# Reshaping an antibody against a Sphingomonas nucleoside diphosphate kinase regulator

The starting design was an antibody Fv that rested its three heavy-chain binding loops against strands and neighbouring loops of the nucleoside diphosphate kinase regulator from Sphingomonas. All structures and binding outcomes described here were computed, not measured in a laboratory.

Target sequence: MYEVLTGGGERPPLHLGERESDLVSNLAVRAEHRQPLVAAMLLAEIDRAEIHDDANLPGDVVTLGATVKFVDERTARLRTVTLVLPGDANISLGRISILTPIGAALYGLSAGQTIDWPDRTGEQRRIRILAVEQPVRT

Starting design: VH: QVQLQQWGAGLLKPSETLSLTCAVYGGSVSNYVWSWIRQPPGKGLEWIGEIYAGGSTNYNPSLKSRVTMSVDTSKNQFSLKVSSVTAADTAVYFCARESLTKDALDVWGKGTTVTVSS VL: QSVLTQPPSASGTPGQRVSISCSGSSSNIGSDDVWWYQQLPGTAPKLLIFKNNQRPSGVPDRFSGSKSGTSASLAISGLRSEDEADYYCAAGDDKEPEIVFGTGTKVTVL

This is the structural model for those sequences.
């Protein structure tokens, strides 16, 4: 199941904030019945990640609320999205849910990293993170 | 809050390589997208290209064969090289930050004047 | 390089409204957002408008932008002497990985 979603490629090192990843873990557990593949992907990635205090997380790591520019290396298409919780998703505003295949794939990656990941149709994609912009914290 | 400081050699002879550096203060070069723009004397702005933290680049097609950009994350800097310069490369060169959320160049360096002699 | 066309100059007296046009094509303004930069004499450009009509923090609301078809416009209402500057529009291009700047408009306050 997990290998199919990642395409069997190398999984890059992940870095996550402790408090945020606890919240994301709880979200994934609650979603297991309706989205078992995405929840399994997300929980497995969180389990293998290096955990930091949220304040010590490197600024180029994809977190909730981050805006990410990435390229699909197969098609050379550039995409810019903001990673959000499911309730905040809005595709017309570029806000994608962390409970989607691409949202789960982006979480915890850093600028410059590449991952092989299935899209919503199950087609394998090679995604490279070009840039990350953290939200302005109020 | 984010500030850009740029430097490099200002006087070059034809065929030399232009080399400019931009240092980022109050933020990280590993975030955002980083660009170089030039402005010949008395003329408008010309985008040279952009670089991402992972080293990927997009260059102005008319300059692509002569342009190289790089990022040094350990020094929090990014750089521009333009090979085989001519008098047409005389300009003020600016570094700039592209905000992903604004999709725009929202922080600019003060500029470096580069003159290519005859 | 591809070109967005602007009038070379525009002028007004203090308090008037000045508009600057920016003409492009279906591959740039017609398919991408437009942004505007202000360049005061002897300085680097400064972002004035992004995403067609949005202002960064610190830019007064007397600056406004609009876009229609393959053209964009910047308006300066309540013109002030400090608005005397060069103004450039910019857009991306859907055919090439390039930022395209306009030819620039010098605004003079009479």
């Amino acid at each position: 199941m997990y290998e199919v979603l990642t395409g069997g490629g190398e999984r890059p090192p992940l870095h996550l904030g402790e408090r945020e990843s606890d919240l994301v873990s709880n979200l994934a557990v609650r979603a297991e019945h309706r989205q078992p593949l995405v929840a399994a992907m997300l929980l497995a990635e969180i389990d293998r990640a290096e955990i930091h205090d949220d304040a010590n997380l490197p600024g180029d790591v994809v977190t909730l609320g981050a805006t990410v520019k990435f390229v699909d290396e197969r098609t050379a298409r550039l995409r810019t999205v903001t990673l959000v919780l499911p309730g905040d998703a809005n595709i017309s505003l570029g806000r994608i849910s962390i409970l989607t295949p691409i949202g789960a794939a982006l979480y915890g990656l850093s600028a410059g990293q590449t991952i092989d990941w299935p899209d919503r149709t199950g087609e394998q994609r090679r995604i490279r993170i070009l840039a990350v912009e953290q939200p302005v914290r109020t | 809050q984010v500030q850009l400081q740029q430097w490099g050699a200002g006087l070059l002879k034809p065929s030399e390589t232009l080399s400019l550096t931009c240092a980022v203060y109050g933020g990280s070069v590993s975030n955002y997208v980083w660009s170089w723009i030039r402005q010949p004397p008395g003329k408008g702005l010309e985008w040279i290209g952009e670089i991402y933290a992972g080293g990927s680049t997009n260059y102005n097609p008319s300059l692509k064969s002569r342009v190289t950009m790089s990022v040094d994350t350990s020094k929090n800097q990014f750089s521009l090289k333009v090979s085989s310069v001519t008098a047409a490369d005389t300009a003020v060169y600016f570094c700039a930050r592209e905000s992903l959320t604004k999709d725009a160049l929202d922080v600019w360096g003060k500029g470096t004047t580069v003159t290519v002699s005859s | 390089q591809s070109v967005l066309t602007q009038p070379p100059s525009a002028s007004g007296t203090p308090g008037q409204r000045v508009s600057i046009s920016c003409s492009g094509s279906s591959s740039n303004i017609g398919s991408d957002d437009v942004w505007w930069y202000q360049q005061l004499p002897g300085t680097a450009p400064k972002l004035l408008i992004f995403k067609n009509n949005q202002r960064p923090s610190g830019v007064p609301d007397r600056f406004s932008g609009s876009k229609s078809g393959t053209s964009a416009s910047l308006a300066i209402s309540g013109l002030r002497s400090e608005d005397e500057a060069d103004y450039y529009c910019a857009a991306g291009d859907d055919k090439e990985p390039e930022i395209v700047f306009g030819t620039g408009t010098k605004v003079t306050v009479l």

The prefixes H: and L: mark the antibody's heavy and light chains, and target residues have no prefix. Numbering is sequential along each chain.

In CDR-H3, H:Leu100 lay across Thr67, Val68, Lys69, Ala131, Val132 and Glu133. Its backbone hydrogen-bonded to Glu133, as did H:Ser99 and H:Thr101, while H:Glu98 formed a salt bridge with Lys69. CDR-H1 reached Asp60, Val132 and Glu133, and CDR-H2 met Lys69, Arg128 and Leu130.

## The Asp60 loop and the neighbouring strands

Step 1 put valine in place of H:Asn31, which grazed Gly59, Asp60 and Val132. The variant ranked far worse than the baseline, the best design so far, and could not be placed reliably on the target. One possible reason is that a small polar side chain suits the surroundings of Asp60 better than a hydrocarbon does.

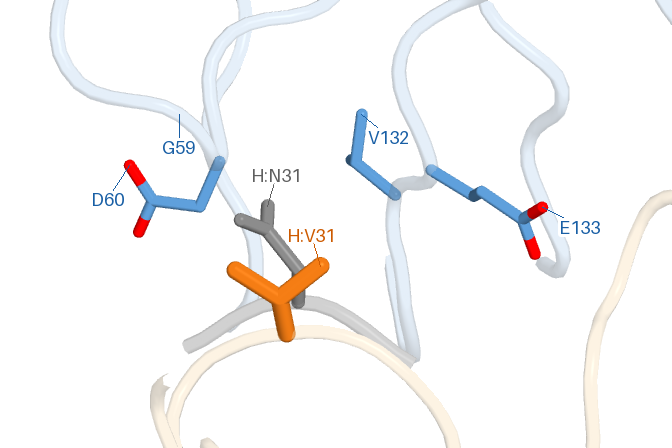
Valine (orange) in place of H:Asn31 (gray), with target residues Gly59, Asp60 and Val132 (blue). These views use one predicted model apiece and draw its polar contacts as dashes; the text counts only contacts that most of the models share.

Step 2 put histidine in place of both H:Tyr52, which lay against Lys69 and Leu130, and H:Leu100, which spanned the strands. Predicted affinity was much lower. No dependable binding mode emerged; polar histidine may have covered these surfaces poorly, though either replacement could have been responsible.

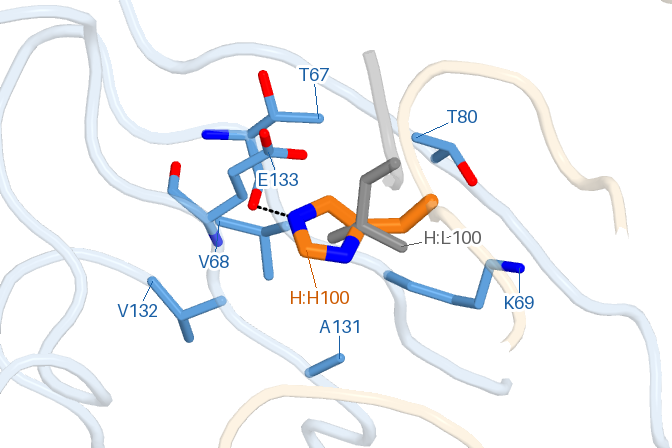
Histidine in place of H:Leu100, near Thr67, Lys69, Ala131 and Glu133.

Step 3 combined methionine in place of H:Asn31, beside Asp60, with valine in place of H:Tyr52, over Lys69 and Leu130. This was a far poorer predicted binder. Its position was uncertain, so the loss of a polar group or an aromatic ring remained only a plausible explanation.

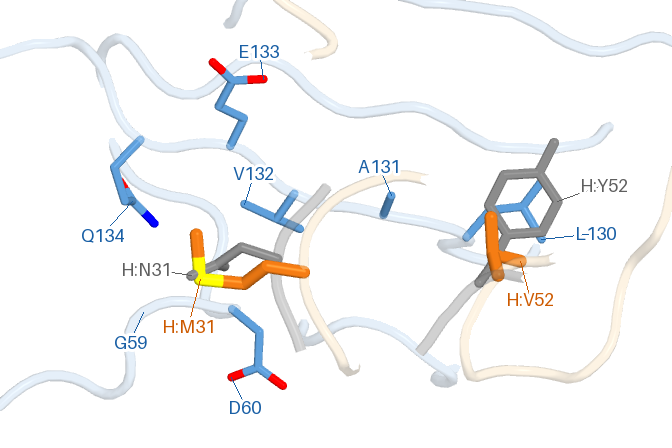
Methionine in place of H:Asn31 and valine in place of H:Tyr52, near Gly59, Asp60 and Leu130.

## Around Glu133 and Ala111

Step 4 put isoleucine in place of H:Thr101, which touched Thr67 and Glu133 and hydrogen-bonded to the latter through both backbone and side chain. The replacement was predicted to be advantageous and entered the baseline. Isoleucine kept the backbone bond and the packing against Glu133 but gave up the other contacts. The hydroxyl was evidently dispensable, although the contacts did not explain the gain.

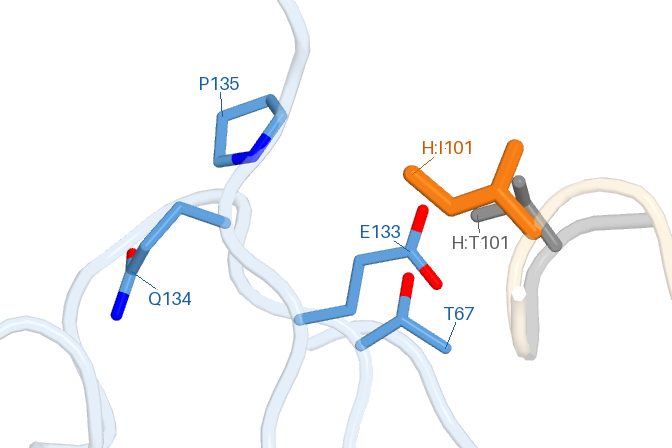
Isoleucine in place of H:Thr101, near Thr67 and Glu133.

Step 5 introduced threonine in place of H:Asn31, which by then touched Gly59 and hydrogen-bonded to the Asp60 backbone, and valine in place of H:Ala53, which skimmed Ala111 and Leu130. The pair outperformed the baseline in silico and was kept. H:Thr31 settled against Gly59 and Asp60, H:Val53 against Ala111, and H:Leu100 regained contact with Val68. Closer packing probably helped, but the two contributions could not be separated.

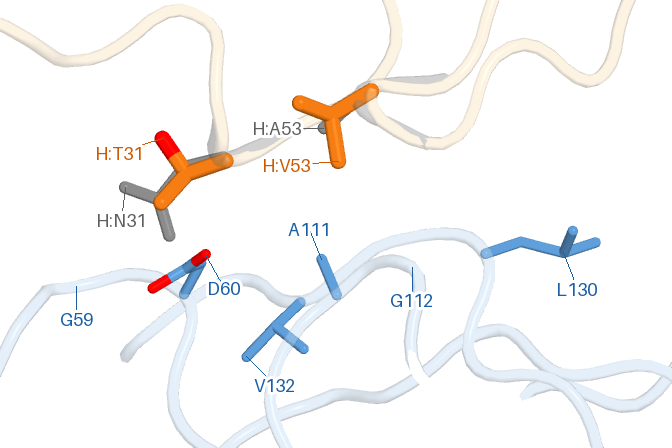
Threonine in place of H:Asn31 and valine in place of H:Ala53, near Gly59, Asp60 and Ala111.

Step 6 put aspartate in place of H:Glu50, which brushed Lys69, and tyrosine in place of H:Val53, against Ala111. It added tryptophan in place of H:Leu100 and arginine in place of H:Ile101, both backbone partners of Glu133. The combination was predicted to be severely damaging. It had no convincing placement, perhaps because the bulkier side chains crowded the interface.

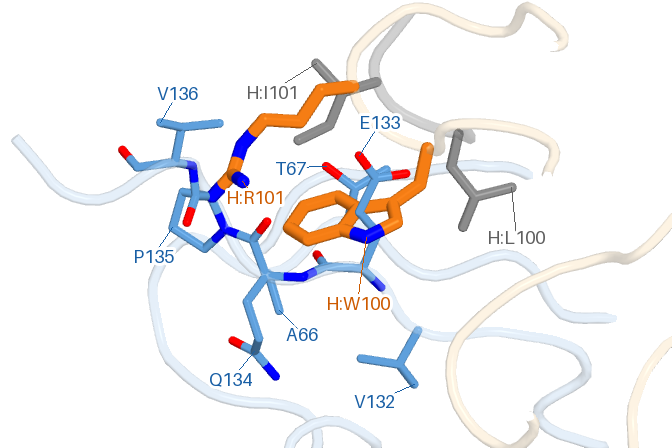
Tryptophan in place of H:Leu100 and arginine in place of H:Ile101, overlaid on the earlier design's pose near Thr67 and Glu133.

## From Lys69 and Arg128 across to Asp60

Step 7 put arginine in place of both H:Thr31, against Gly59 and Asp60, and H:Tyr52, which now hydrogen-bonded to Lys69 and also covered Leu130 and Ala131. Histidine went in place of H:Tyr32, which touched Glu133 and shared a backbone hydrogen bond with Val132, and threonine in place of H:Ser56, then only grazing Arg128 and Leu130. The design ranked far worse. With no trustworthy pose the cause was unclear, though H:Arg52 might have been repelled by Lys69.

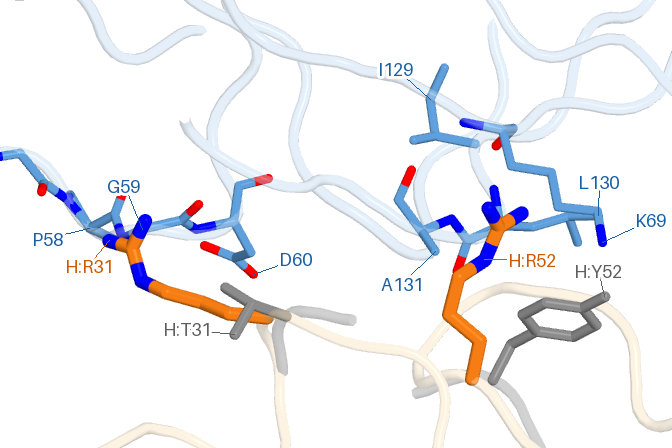
Arginine in place of both H:Tyr52 and H:Thr31, overlaid on the earlier design's pose near Asp60, Lys69 and Leu130.

Step 8 paired aspartate in place of H:Tyr52, the partner of Lys69, with arginine in place of H:Gly54, which lightly touched Gly112 and Arg128. Predicted affinity was far lower, and the binding mode was unresolved. Losing the ring's packing, or bringing a positive charge near Arg128, could have accounted for this.

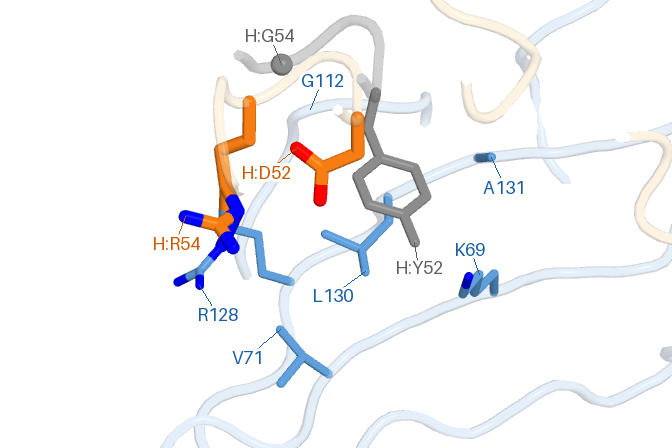
Aspartate in place of H:Tyr52 and arginine in place of H:Gly54, near Lys69, Arg128 and Leu130.

Step 9 tested only aspartate in place of H:Gly54, beside Gly112 and Arg128. It was predicted to be tolerated, ranking about the same, and was not kept. H:Asp54 formed a salt bridge with Arg128, but the cost of shedding water or losing glycine's flexibility may have cancelled the attraction.

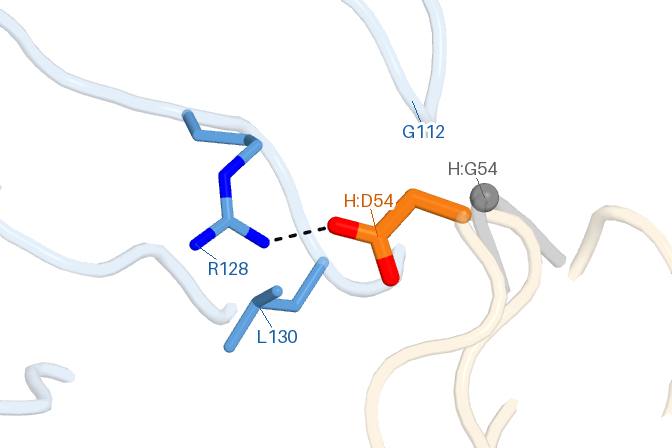
Aspartate in place of H:Gly54, near Gly112, Arg128 and Leu130.

Step 10 put arginine in place of H:Ser30, which rested on Asp60, and isoleucine in place of H:Leu105, which had no consistent target contact. This better predicted binder became the baseline. H:Arg30 kept the packing and added a salt bridge to Asp60, while H:Ile105 stayed out of the interface. The charge pair was the likelier cause, though it was not tested alone.

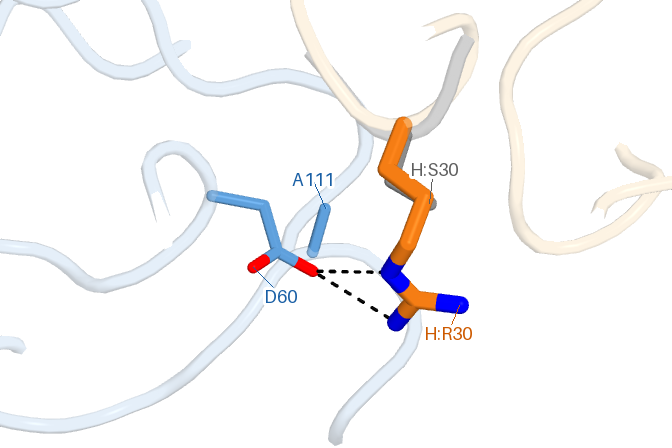
Arginine in place of H:Ser30, near Asp60 and Ala111.

Step 11 again put aspartate in place of H:Gly54, which in the new baseline only brushed Gly112. Predicted affinity was essentially unchanged, so glycine stayed. The salt bridge to Arg128 reappeared, a reminder that an attractive contact need not bring a net gain.

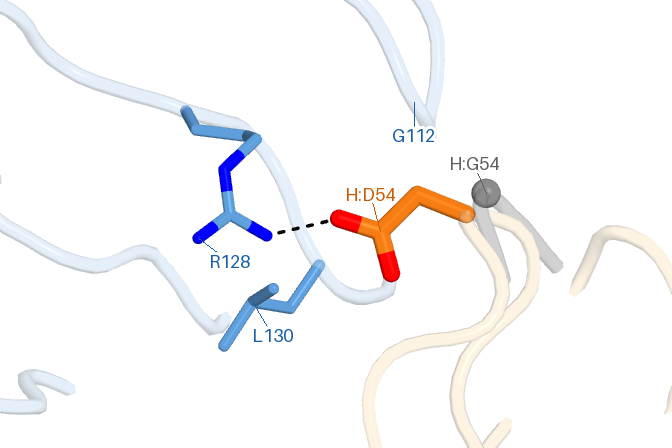
Aspartate in place of H:Gly54, with Gly112, Arg128 and Leu130 alongside.

## The rim and the central strands

Step 12 put alanine in place of both H:Thr31, against Gly59 and Asp60, and H:Glu50, at the fringe of Lys69. Proline went in place of H:Ser56, then hydrogen-bonded to Arg128, and leucine in place of L:Pro97, which lacked a stable contact. The variant underperformed badly in silico. H:Ala31 merely grazed Gly59 and Val132, H:Pro56 traded the hydrogen bond for contact with Leu130, and neither H:Ala50 nor L:Leu97 engaged the target. Several small losses may have added up.

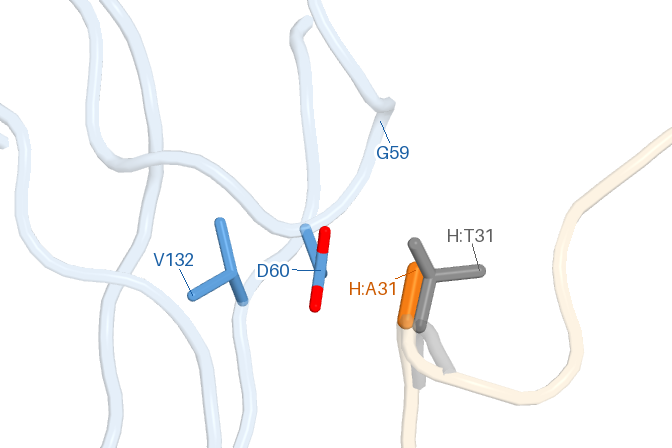
Alanine in place of H:Thr31, near Gly59, Asp60 and Val132.

Step 13 put glutamate in place of both H:Gly54, near Gly112, and H:Ser56, bonded to Arg128. It also put isoleucine in place of the strand-spanning H:Leu100 and leucine in place of H:Ile101, against Glu133. The result ranked much worse. H:Glu56 formed a salt bridge with Arg128, while H:Glu54 only skimmed Gly112. Both backbone bonds to Glu133 survived, but H:Ile100 lost Val132 and H:Leu101 lost its packing, suggesting that side-chain shape mattered here as well as hydrophobicity.

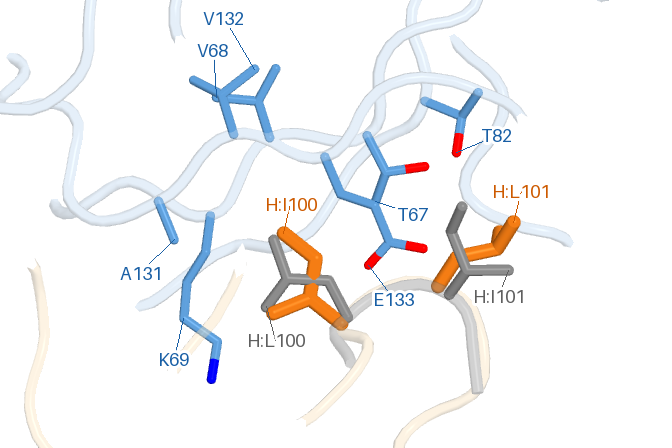
Isoleucine in place of H:Leu100 and leucine in place of H:Ile101, near Thr67, Val132 and Glu133.

Step 14 introduced tyrosine in place of H:Leu100, on the central strands, and valine in place of H:Ile101, on Glu133. The pair was predicted to be highly damaging and gave no reliable pose. Tyrosine may have been too large for leucine's site, although the shorter valine could also have contributed.

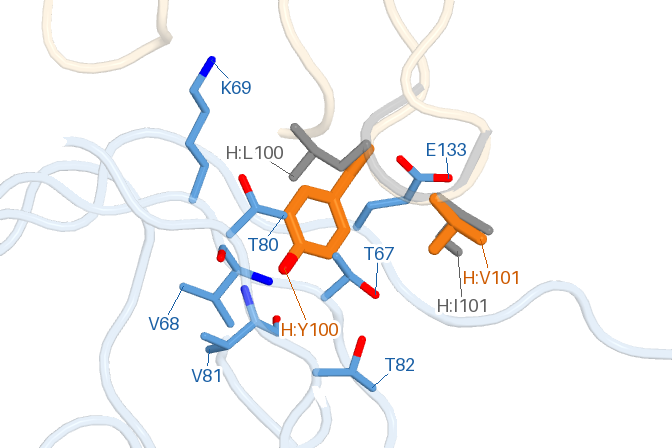
Tyrosine in place of H:Leu100 and valine in place of H:Ile101, overlaid on the earlier design's pose near Thr67, Lys69 and Glu133.

Step 15 put aspartate in place of H:Gly54, beside Gly112, isoleucine in place of both H:Val29 and H:Asn58, and phenylalanine in place of H:Glu98. The latter three positions had no persistent target contact in this baseline. Predicted affinity was higher, and all four replacements were kept. H:Asp54 paired with Arg128, H:Ile58 brushed Leu78, H:Phe98 grazed Glu133, and H:Ile29 remained disengaged, while H:Tyr32 lost its backbone bond to Val132. Because aspartate alone had been neutral, the gain presumably required at least one of its companions, but the contacts did not reveal which.

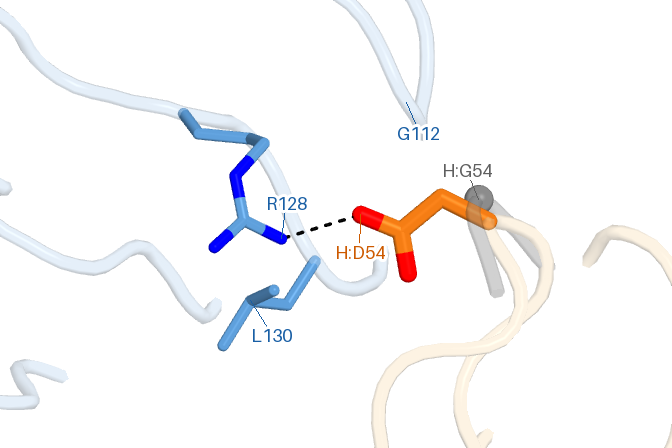
Aspartate in place of H:Gly54, shown with Gly112, Arg128 and Leu130.

## The whole interface

The design from step 15 was the best overall. It ranked far better than the start, and its interface was predicted with confidence.

Final design: VH: QVQLQQWGAGLLKPSETLSLTCAVYGGSIRTYVWSWIRQPPGKGLEWIGEIYVDGSTIYNPSLKSRVTMSVDTSKNQFSLKVSSVTAADTAVYFCARFSLIKDAIDVWGKGTTVTVSS VL: QSVLTQPPSASGTPGQRVSISCSGSSSNIGSDDVWWYQQLPGTAPKLLIFKNNQRPSGVPDRFSGSKSGTSASLAISGLRSEDEADYYCAAGDDKEPEIVFGTGTKVTVL

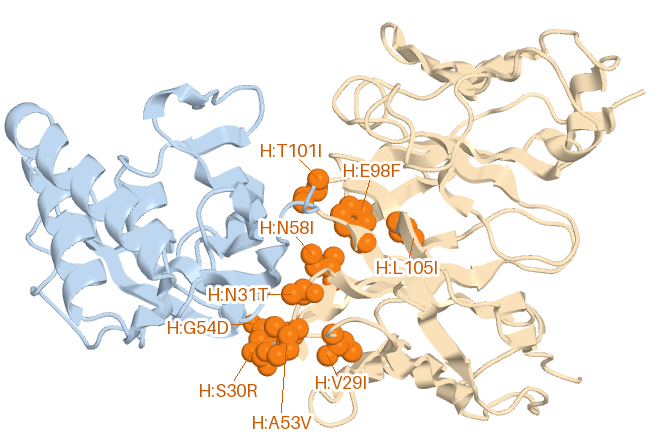
The final complex, with the target pale blue, the binder pale orange and side chains that differ from the start as orange spheres.

The predictions favored a core of H:Leu100 lying across the strands and H:Tyr52 covering Lys69 and Leu130. Beside it, Glu133 accepted hydrogen bonds from H:Ser99 and the CDR-H3 backbone, and was flanked by H:Tyr32 and the branched, hydrophobic H:Ile101. Around this core, the favored design had small, polar H:Thr31 at the Asp60 loop and compact, nonpolar H:Val53 at Ala111. It also matched charges, setting H:Arg30 against Asp60, H:Glu50 against Lys69 and H:Asp54 against Arg128, though the last pair brought no gain alone.

The predictions argued against valine at H:31 and against disturbing H:Tyr52 or H:Leu100. Every variant that replaced either of these two ranked far worse, albeit always with other changes present.